Mutating a nanobody against a DUF3887 protein

A glutamate sits on a helix of our target, a DUF3887 domain-containing protein from Terrisporobacter, in a patch rich in acidic side chains. Our starting nanobody meets it with an arginine, a lysine and a phenylalanine. Every structure and every change in binding here is computed, not measured.

The target sequence: MKKLRLLLMITLGCVMLGGCSSNKLSDDFNEEELKTTTKEVIQRLCNEEYDKIKEMSGKELIDAGVTEKIKEVWEPMAKDLGKFHSFDKEAVVGNGDQATVVIISKFENGNVKFTISYNKDMKLTGFYIK

The starting nanobody: QLQLVESGGGLVQAGGSMRLSCAASRNVDFRSVGWHRQAPGKQRELVAKIFEDSTKYADSVKGRFTISRDNTKNTVYLQMNSLKVEDTAVYYCAANLKTPWNGYWGQGTQVTVSS

The two are predicted to dock like this:
């Protein structure tokens, strides 16, 4: 299976020497809000509502051209995957002053791992599909 | 055009109580609403937030502060009990909408806790 990847993430903060627990979710985030928002993003993607995903996106993600590339990456992938069935495993981790949500989603012909990052204003700052 | 107006701030003695209110200028269905604060020389931080049936509190205020809302009045409240000098800050109401996907902030209300 040839994996199509959207690799553009503005996610790398400083690597903290001695910062051994950098995956802790900041108290500024609500975990339920993060999970629910990520499911909305995935549903908007499945419904080909790319402009609505762009509205949710932070300036840095927009300036990097990621929001324009989402359609180009997703549509060939979606053609092979078939119909969306369900959300599966969900995880929320800290990423410096941002939050990252990972959701495995089940489709008719395979699974997709969505990795989506947020700033404290709940704008998307990273978007990765595998 | 949505506006959020805070009220209820002022001067209070340590150990005292205060209730902040945030009124929305029109009836809207908020995705989330909450309170943030900014002490002098510090970054703005979340105090409390409501998202659907979920509430979140900063660790520093858990057990002392209670967020609630009255949807019939488009108003969000922050009940602050057992106030400490460290709670001195400008308190901001913040809300997020789904349509448009935007955040809105009030202008802030000063809370000063004296010892």
């Amino acid at each position: 299976m040839k994996k199509l990847r959207l690799l553009l993430m503005i996610t790398l903060g400083c690597v903290m020497l001695g910062g051994c627990s950098s995956n802790k979710l900041s108290d500024d985030f609500n975990e339920e809000e993060l999970k629910t928002t990520t499911k909305e993003v995935i549903q908007r993607l499945c419904n080909e509502e790319y402009d609505k995903i762009k509205e949710m996106s932070g300036k840095e993600l927009i300036d990097a051209g990621v929001t324009e590339k989402i359609k180009e990456v997703w549509e060939p992938m979606a053609k092979d995957l078939g119909k969306f069935h369900s959300f599966d495993k969900e995880a929320v981790v800290g990423n410096g002053d941002q939050a990252t949500v990972v959701i495995i989603s089940k489709f008719e012909n395979g699974n997709v791992k969505f990795t989506i990052s947020y700033n404290k204003d709940m704008k998307l700052t990273g978007f990765y599909i595998k | 055009q949505l506006q959020l107006v805070e009220s209820g701030g002022g001067l209070v003695q340590a150990g005292g109580s205060m209730r902040l209110s945030c009124a929305a200028s029109r009836n809207v269905d908020f995705r989330s609403v909450g309170w943030h604060r900014q002490a002098p020389g510090k970054q703005r931080e979340l105090v409390a937030k409501i998202f659907e049936d979920s509430t979140k509190y900063a660790d520093s205020v858990k057990g002392r502060f209670t967020i609630s809302r009255d949807n019939t009045k488009n108003t969000v409240y922050l009940q602050m009990n057992s106030l400490k000098v460290e709670d001195t800050a400008v308190y901001y109401c913040a809300a997020n909408l789904k349509t448009p996907w935007n955040g809105y902030w009030g202008q802030g209300t000063q809370v000063t806790v004296s010892s």

Numbering runs sequentially along each chain, with no antibody scheme. Each mutant is made from, and compared with, the best design so far, which we call the parent sequence.

The binder's Gly103, in CDR3, has no lasting contact with the target. Can you tell me whether G103L improves affinity? Yes, predicted affinity improves greatly, and this becomes the parent sequence. Leu103 rests against the target's Asp121. Elsewhere, the binder's Arg31 moves its salt bridge from target Glu33 to Glu40, and its Lys56 pairs with target Asp27. Leucine may both add contact surface and restrain a flexible loop.

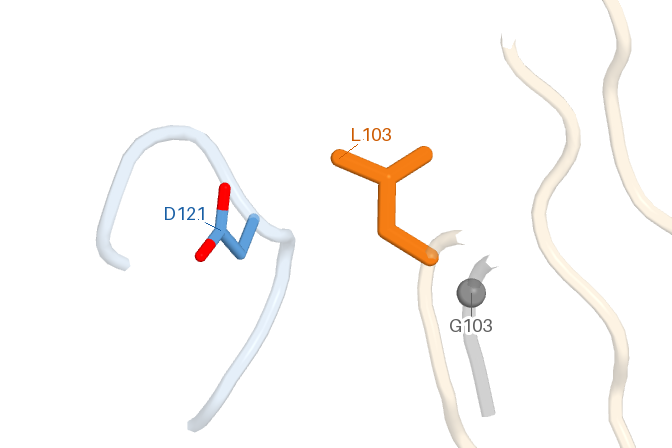
G103L beside target Asp121, with the old side chain in gray, the new one in orange and target residues in blue. The close-ups each come from a single predicted structure, whose polar contacts are dashed; the text follows the consensus of the predictions, so the two can differ.

Also in CDR3, Trp101 lies against the target's Thr37 and Met56, hydrogen-bonds to the backbone of Met122, and makes a backbone hydrogen bond with Lys123. Is W101R worse at binding than the parent sequence? Yes, it is predicted to be far worse. No reliable binding pose emerges. Arginine might seem to suit an acidic target, but probably cannot replace a broad indole ring against methionine.

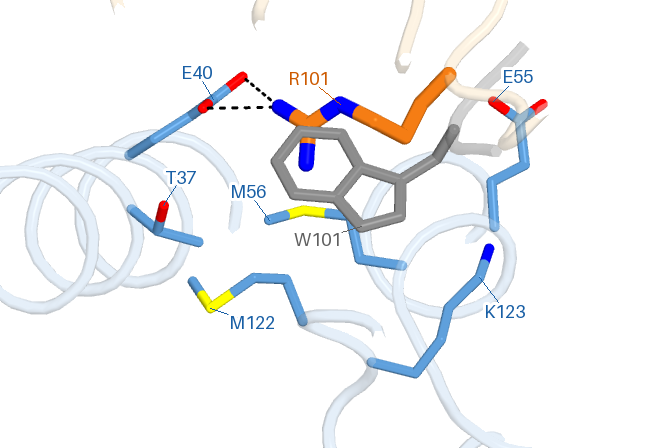
W101R with target Thr37, Met56, Met122 and Lys123.

In CDR1, Arg31 bonds to the target's Thr37 and Glu40, while Glu52 in CDR2 only grazes target Thr36. What would you predict for complex formation with R31K+E52D? It is predicted to be strongly disfavoured, and the binder cannot be placed with confidence. Both mutations keep their charge, so reach or hydrogen-bond geometry may matter, though we cannot blame either alone.

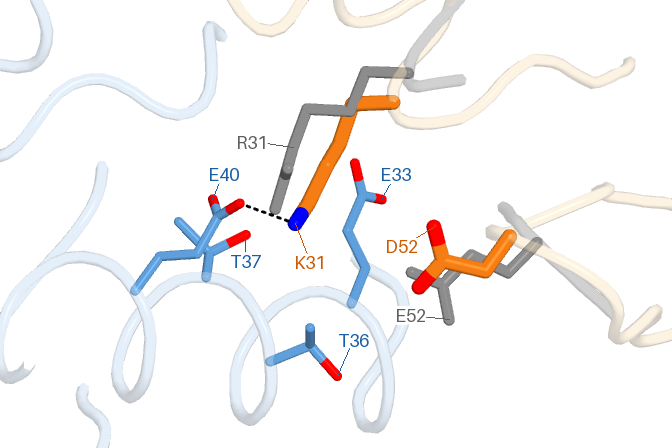
R31K+E52D with target Glu33, Thr36, Thr37 and Glu40.

Phe51 in CDR2 covers the target's Glu32, Glu33 and Thr36. What is the predicted binding consequence of F51A? Decline. It is a large one, and the pose becomes uncertain. Even glutamates have nonpolar stems for a ring to lie on, and alanine is presumably too small to cover them.

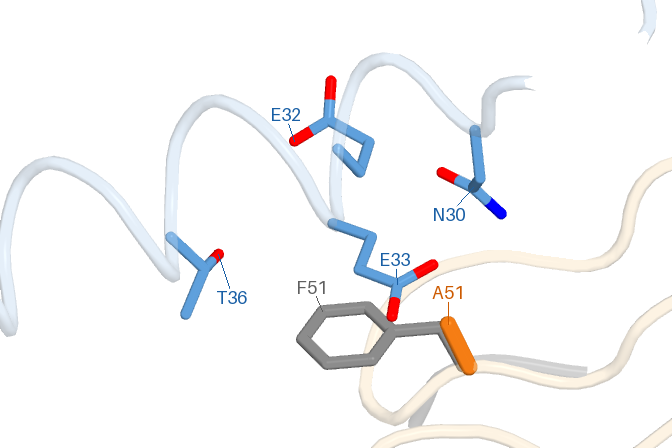
F51A laid onto the earlier design's pose, with target Glu32, Glu33 and Thr36.

Return to the binder's Arg31, with its hydrogen bond to target Thr37 and salt bridge to Glu40. Will R31Y let the binder engage more strongly? No, it is expected to engage far less strongly. There is no dependable pose to inspect, but tyrosine cannot form a salt bridge, and leaving Glu40 without a positive partner may be the cost.

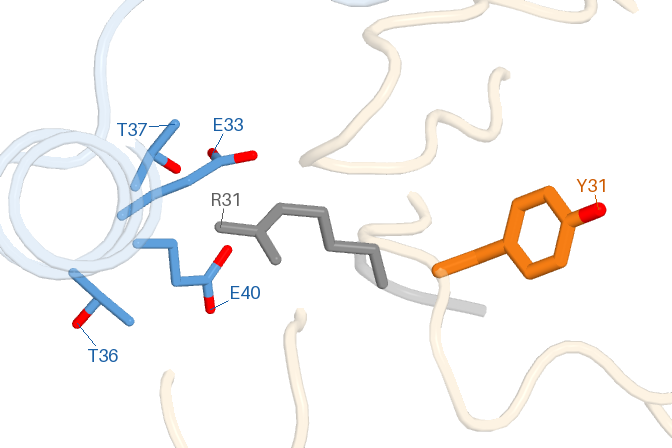
R31Y laid onto the earlier design's pose, with target Glu33, Thr37 and Glu40.

Next door in CDR1, Ser32 hydrogen-bonds to the target's Glu33. Would you tell me whether S32H improves affinity? No, predicted affinity drops sharply, and the complex has no trustworthy arrangement. Histidine can donate a hydrogen bond too, but its ring may not fit where a small hydroxyl does.

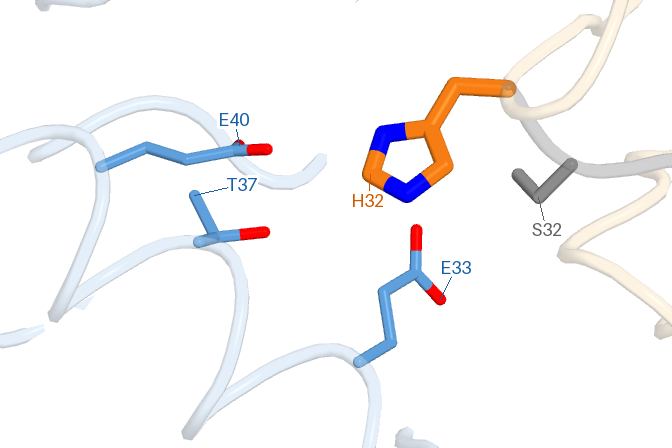
S32H with target Glu33, Thr37 and Glu40.

Ser54 in CDR2 hydrogen-bonds to the target's Asn30 and touches Glu32, while Lys98 in CDR3 has no regular partner on the target. Is S54N+K98W worse at binding than the parent sequence? Yes, much worse in the prediction, with the pose left unresolved. Asparagine could disturb serine's close fit, or tryptophan could crowd CDR3, and this pair cannot tell us which.

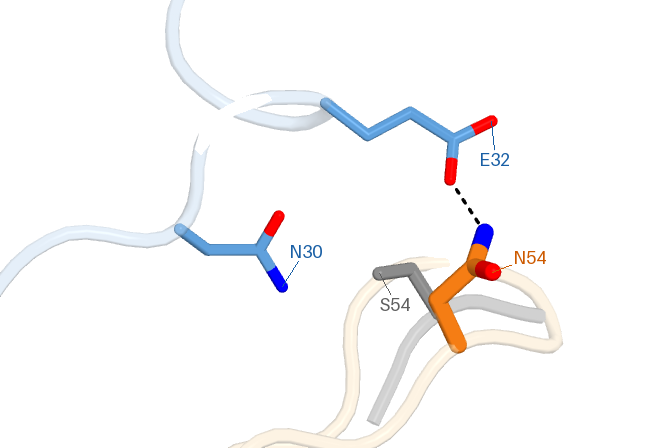
The S54N mutation with target Asn30 and Glu32.

Now change only the binder's Ser54, beside target Asn30 and Glu32. What does S54R do to complex formation? It is predicted to be heavily disfavoured. Arg54 gains a salt bridge to Glu32 but gives up the hydrogen bond to Asn30, and the binder's Lys56 trades its salt bridge with target Asp27 for a bond to that residue's backbone. The new charge pair apparently does not repay those losses.

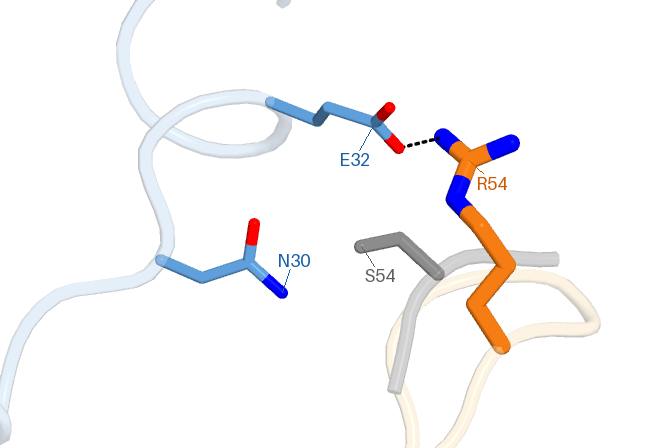
S54R with target Asn30 and Glu32.

Lys49 in CDR2 forms a salt bridge with the target's Glu33. What verdict describes the predicted effect of K49N on binding? Decline. Asn49 hydrogen-bonds to target Asn30 instead. The binder's Asp59 gains a backbone hydrogen bond with target Asp27, while its Asn102 loses one of the interface's hydrogen bonds, to target Lys123. A short, neutral amide seems a poor exchange for a positive charge that reaches Glu33.

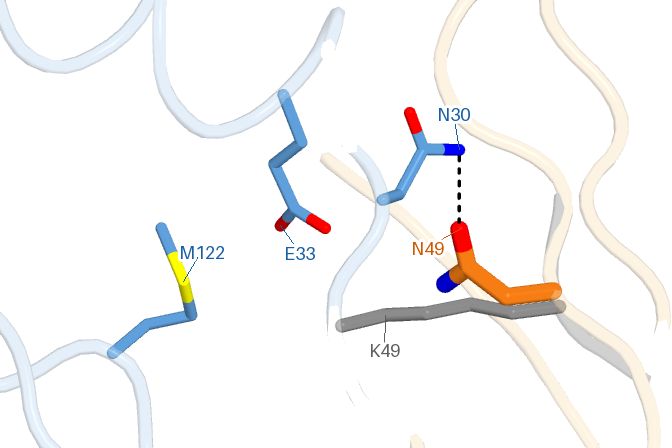
K49N with target Asn30, Glu33 and Met122.

Consider again the binder's Ser54 and its contacts with target Asn30 and Glu32. Will S54K make the binder engage more strongly? No, less strongly, as modelled. Lys54 pairs with Glu32, but the bond to Asn30 goes, as does the salt bridge from binder Lys56 to target Asp27. The penalty is milder than with arginine, yet both suggest that a long side chain unsettles this corner.

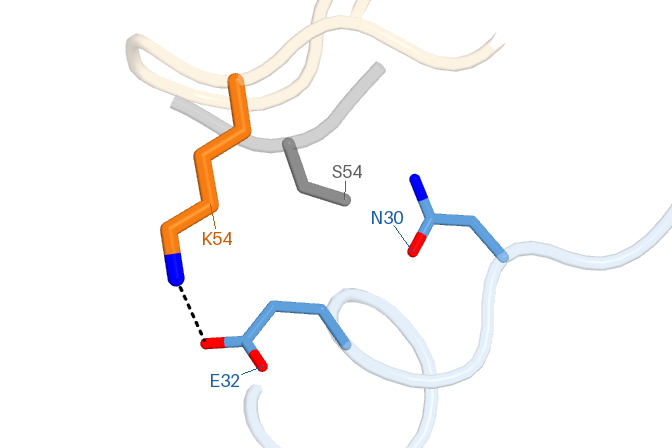
S54K with target Asn30 and Glu32.

The binder's Ser54 meets target Asn30 and Glu32, and its Trp101 lies on target Thr37 and Met56. Can you say whether S54R+W101Q improves affinity? No, computed affinity falls steeply, and no convincing pose remains. S54R is already damaging alone, so we cannot judge glutamine's share, although it clearly brings no rescue.

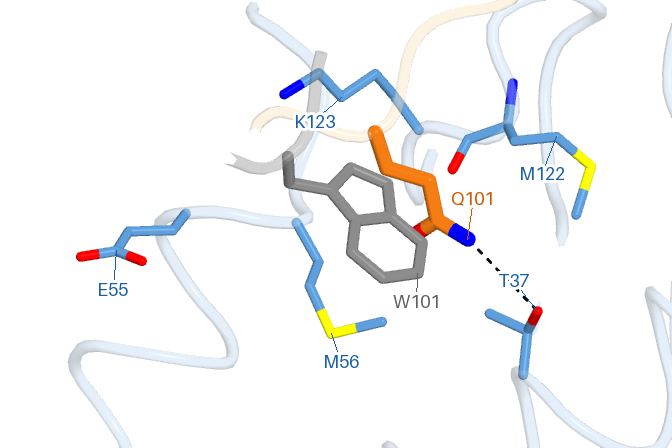
The W101Q mutation with target Thr37, Met56, Met122 and Lys123.

In CDR2, Phe51 lies over target Glu32, Glu33 and Thr36, and Ser54 bonds to target Asn30. Does F51M+S54T bind worse than the parent sequence? Yes, far worse by prediction, with its placement in doubt. Methionine stays hydrophobic but lacks a flat ring, while threonine keeps the hydroxyl but adds a methyl group. Either change of shape could be responsible.

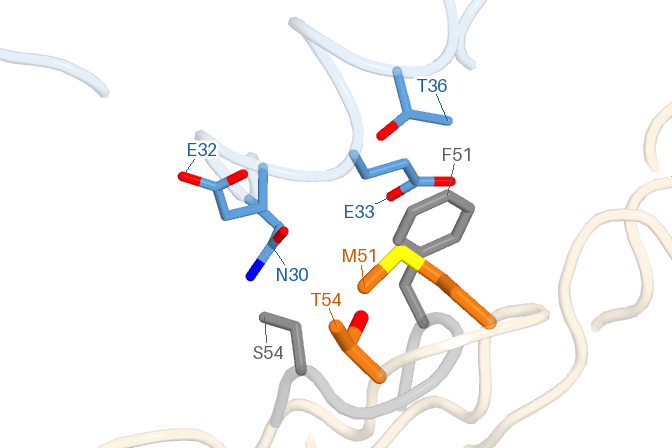
F51M+S54T with target Asn30, Glu32, Glu33 and Thr36.

Neither Val33 in CDR1 nor Lys98 in CDR3 touches the target consistently. How do you expect V33A+K98R to affect complex formation? It is predicted to be favoured, and both mutations join G103L in the parent sequence. Arg98 forms a salt bridge with target Glu40, while the binder's Arg31 switches back to target Glu33. Contacts from binder Leu46 to target Asp28 and from binder Lys56 to target Asn30 are lost. The new salt bridge is a plausible cause, but the binder's Ala33, though still without a steady contact, could help by reshaping CDR1.

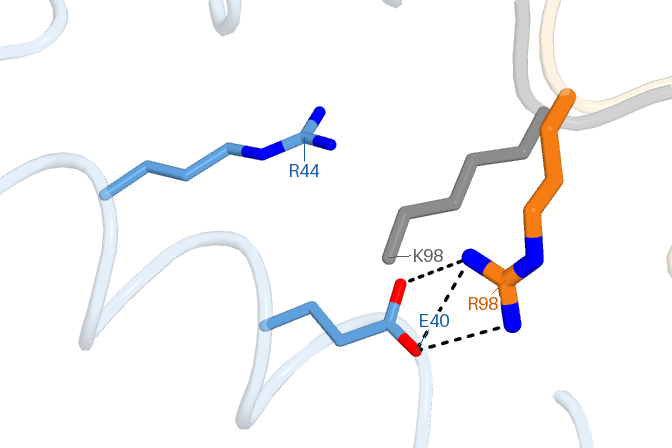
The K98R mutation with target Glu40 and Arg44.

In this parent sequence, Glu52 in CDR2 has no persistent target contact. What is the predicted binding consequence of E52K? None. The two are comparable, so Glu52 stays. Lys52 merely brushes target Thr36, and the binder's Arg98 comes near the similarly charged target Arg44. Reversing a charge at the rim probably does little when it finds no partner.

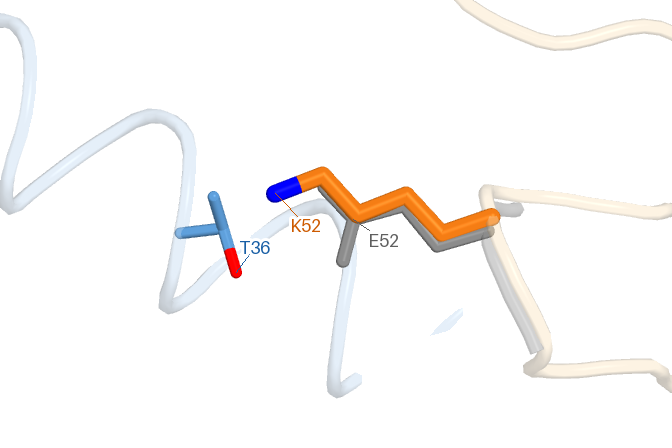
E52K with target Thr36.

The binder's Phe51 still covers target Glu32, Glu33 and Thr36. Will F51H give stronger engagement? No, the prediction is for much weaker engagement, without a well-defined pose. Histidine keeps a ring, but a smaller and more polar one. Taken with the alanine mutant, this suggests a need for phenylalanine's broad nonpolar face.

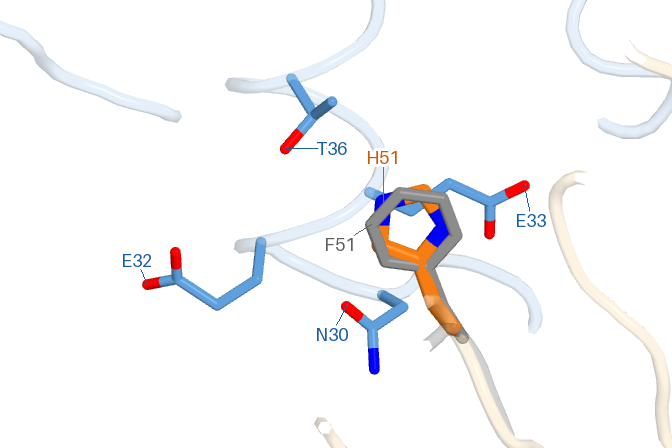
F51H with target Glu32, Glu33 and Thr36.

The binder's Arg31 now pairs with target Glu33. Could you tell me whether R31Y improves affinity in this parent sequence? Yes, predicted affinity improves, and the mutation is carried forward. Tyr31 leans on Glu33 and hydrogen-bonds to target Thr37. The binder's Asn96 gains a bond to the backbone of target Asp121, although its Arg98 sits close to target Arg44. The same mutation did badly before, and the likely difference is that Arg98 now serves target Glu40, freeing position 31 for packing. V33A arrived with K98R, however, and may also contribute.

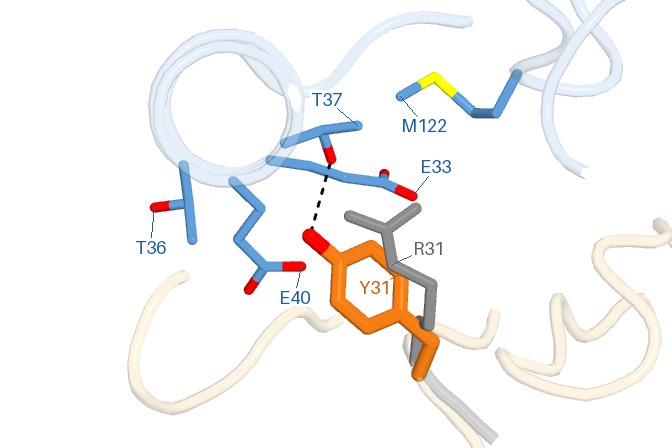
R31Y with target Glu33, Thr37 and Glu40.

The binder's Trp101 now nestles against target Thr37, Met56 and Met122, keeping its hydrogen bonds with Met122 and Lys123. Is W101N worse at binding than the parent sequence? Yes, it is computed to be far worse. Asn101 touches target Glu55 and Met56 but loses those hydrogen bonds. The binder's Asn96 and Asn102 lose theirs too, though its Tyr31 gains one to the backbone of target Thr37. The indole appears to anchor the surrounding loop.

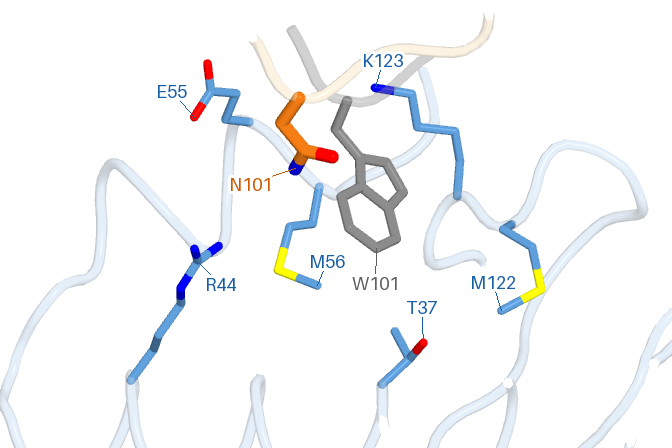
W101N with target Thr37, Glu55, Met56, Met122 and Lys123.

Leu103 in CDR3 rests on target Asp121. What do you predict for complex formation with L103G? It is predicted to be disfavoured, so leucine stays. Gly103 makes no lasting contact, the binder's Asn96 and Asn102 lose their bonds to target Asp121 and Lys123, and its Trp101 picks up contacts with target Glu55. Leucine seems to help position its neighbours as well as touching the target itself.

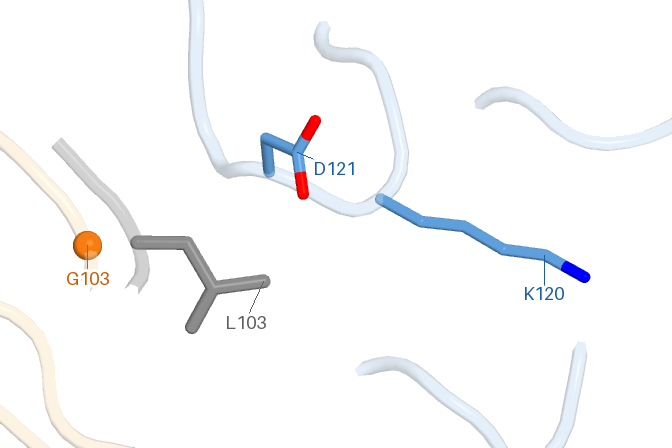
L103G with target Lys120 and Asp121.

The best design overall is R31Y+V33A+K98R+G103L. It is predicted to bind far better than the start, and its interface is modelled with confidence.

Its sequence: QLQLVESGGGLVQAGGSMRLSCAASRNVDFYSAGWHRQAPGKQRELVAKIFEDSTKYADSVKGRFTISRDNTKNTVYLQMNSLKVEDTAVYYCAANLRTPWNLYWGQGTQVTVSS

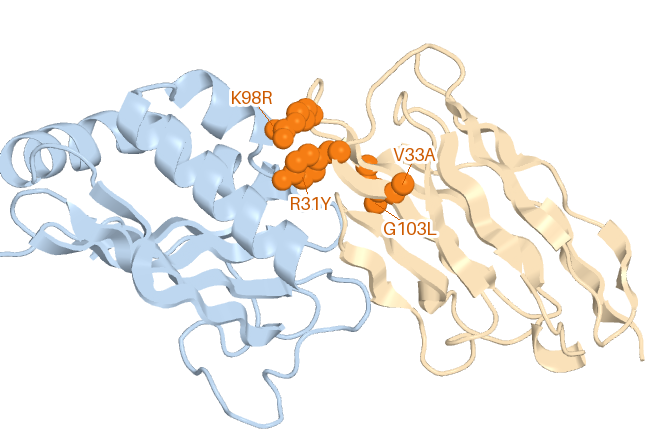
The whole final complex, with the target in pale blue, the binder in pale orange and the side chains that differ from the start as orange spheres.

So what does this target want from a binder? Acidic as the site is, the predictions favour large aromatic side chains at its core: binder Trp101 against target Thr37, Met56 and Met122, and binder Phe51 across target Glu32, Glu33 and Thr36. They also favour leucine at binder position 103, against target Asp121, with the binder's Asn96 and Asn102 supplying hydrogen bonds nearby.

Positive charge is favoured in particular places, with binder Lys49 at target Glu33 and an arginine at target Glu40. With Arg98 in that role and Ala33 also present in the binder, tyrosine is preferred at position 31. Binder positions 32 and 54 do best, among the residues tried, with small serines that hydrogen-bond to target Glu33 and Asn30 respectively. The predictions argue against replacing Trp101 or Phe51, enlarging those serines, or adding positive charge simply because an acidic residue is near.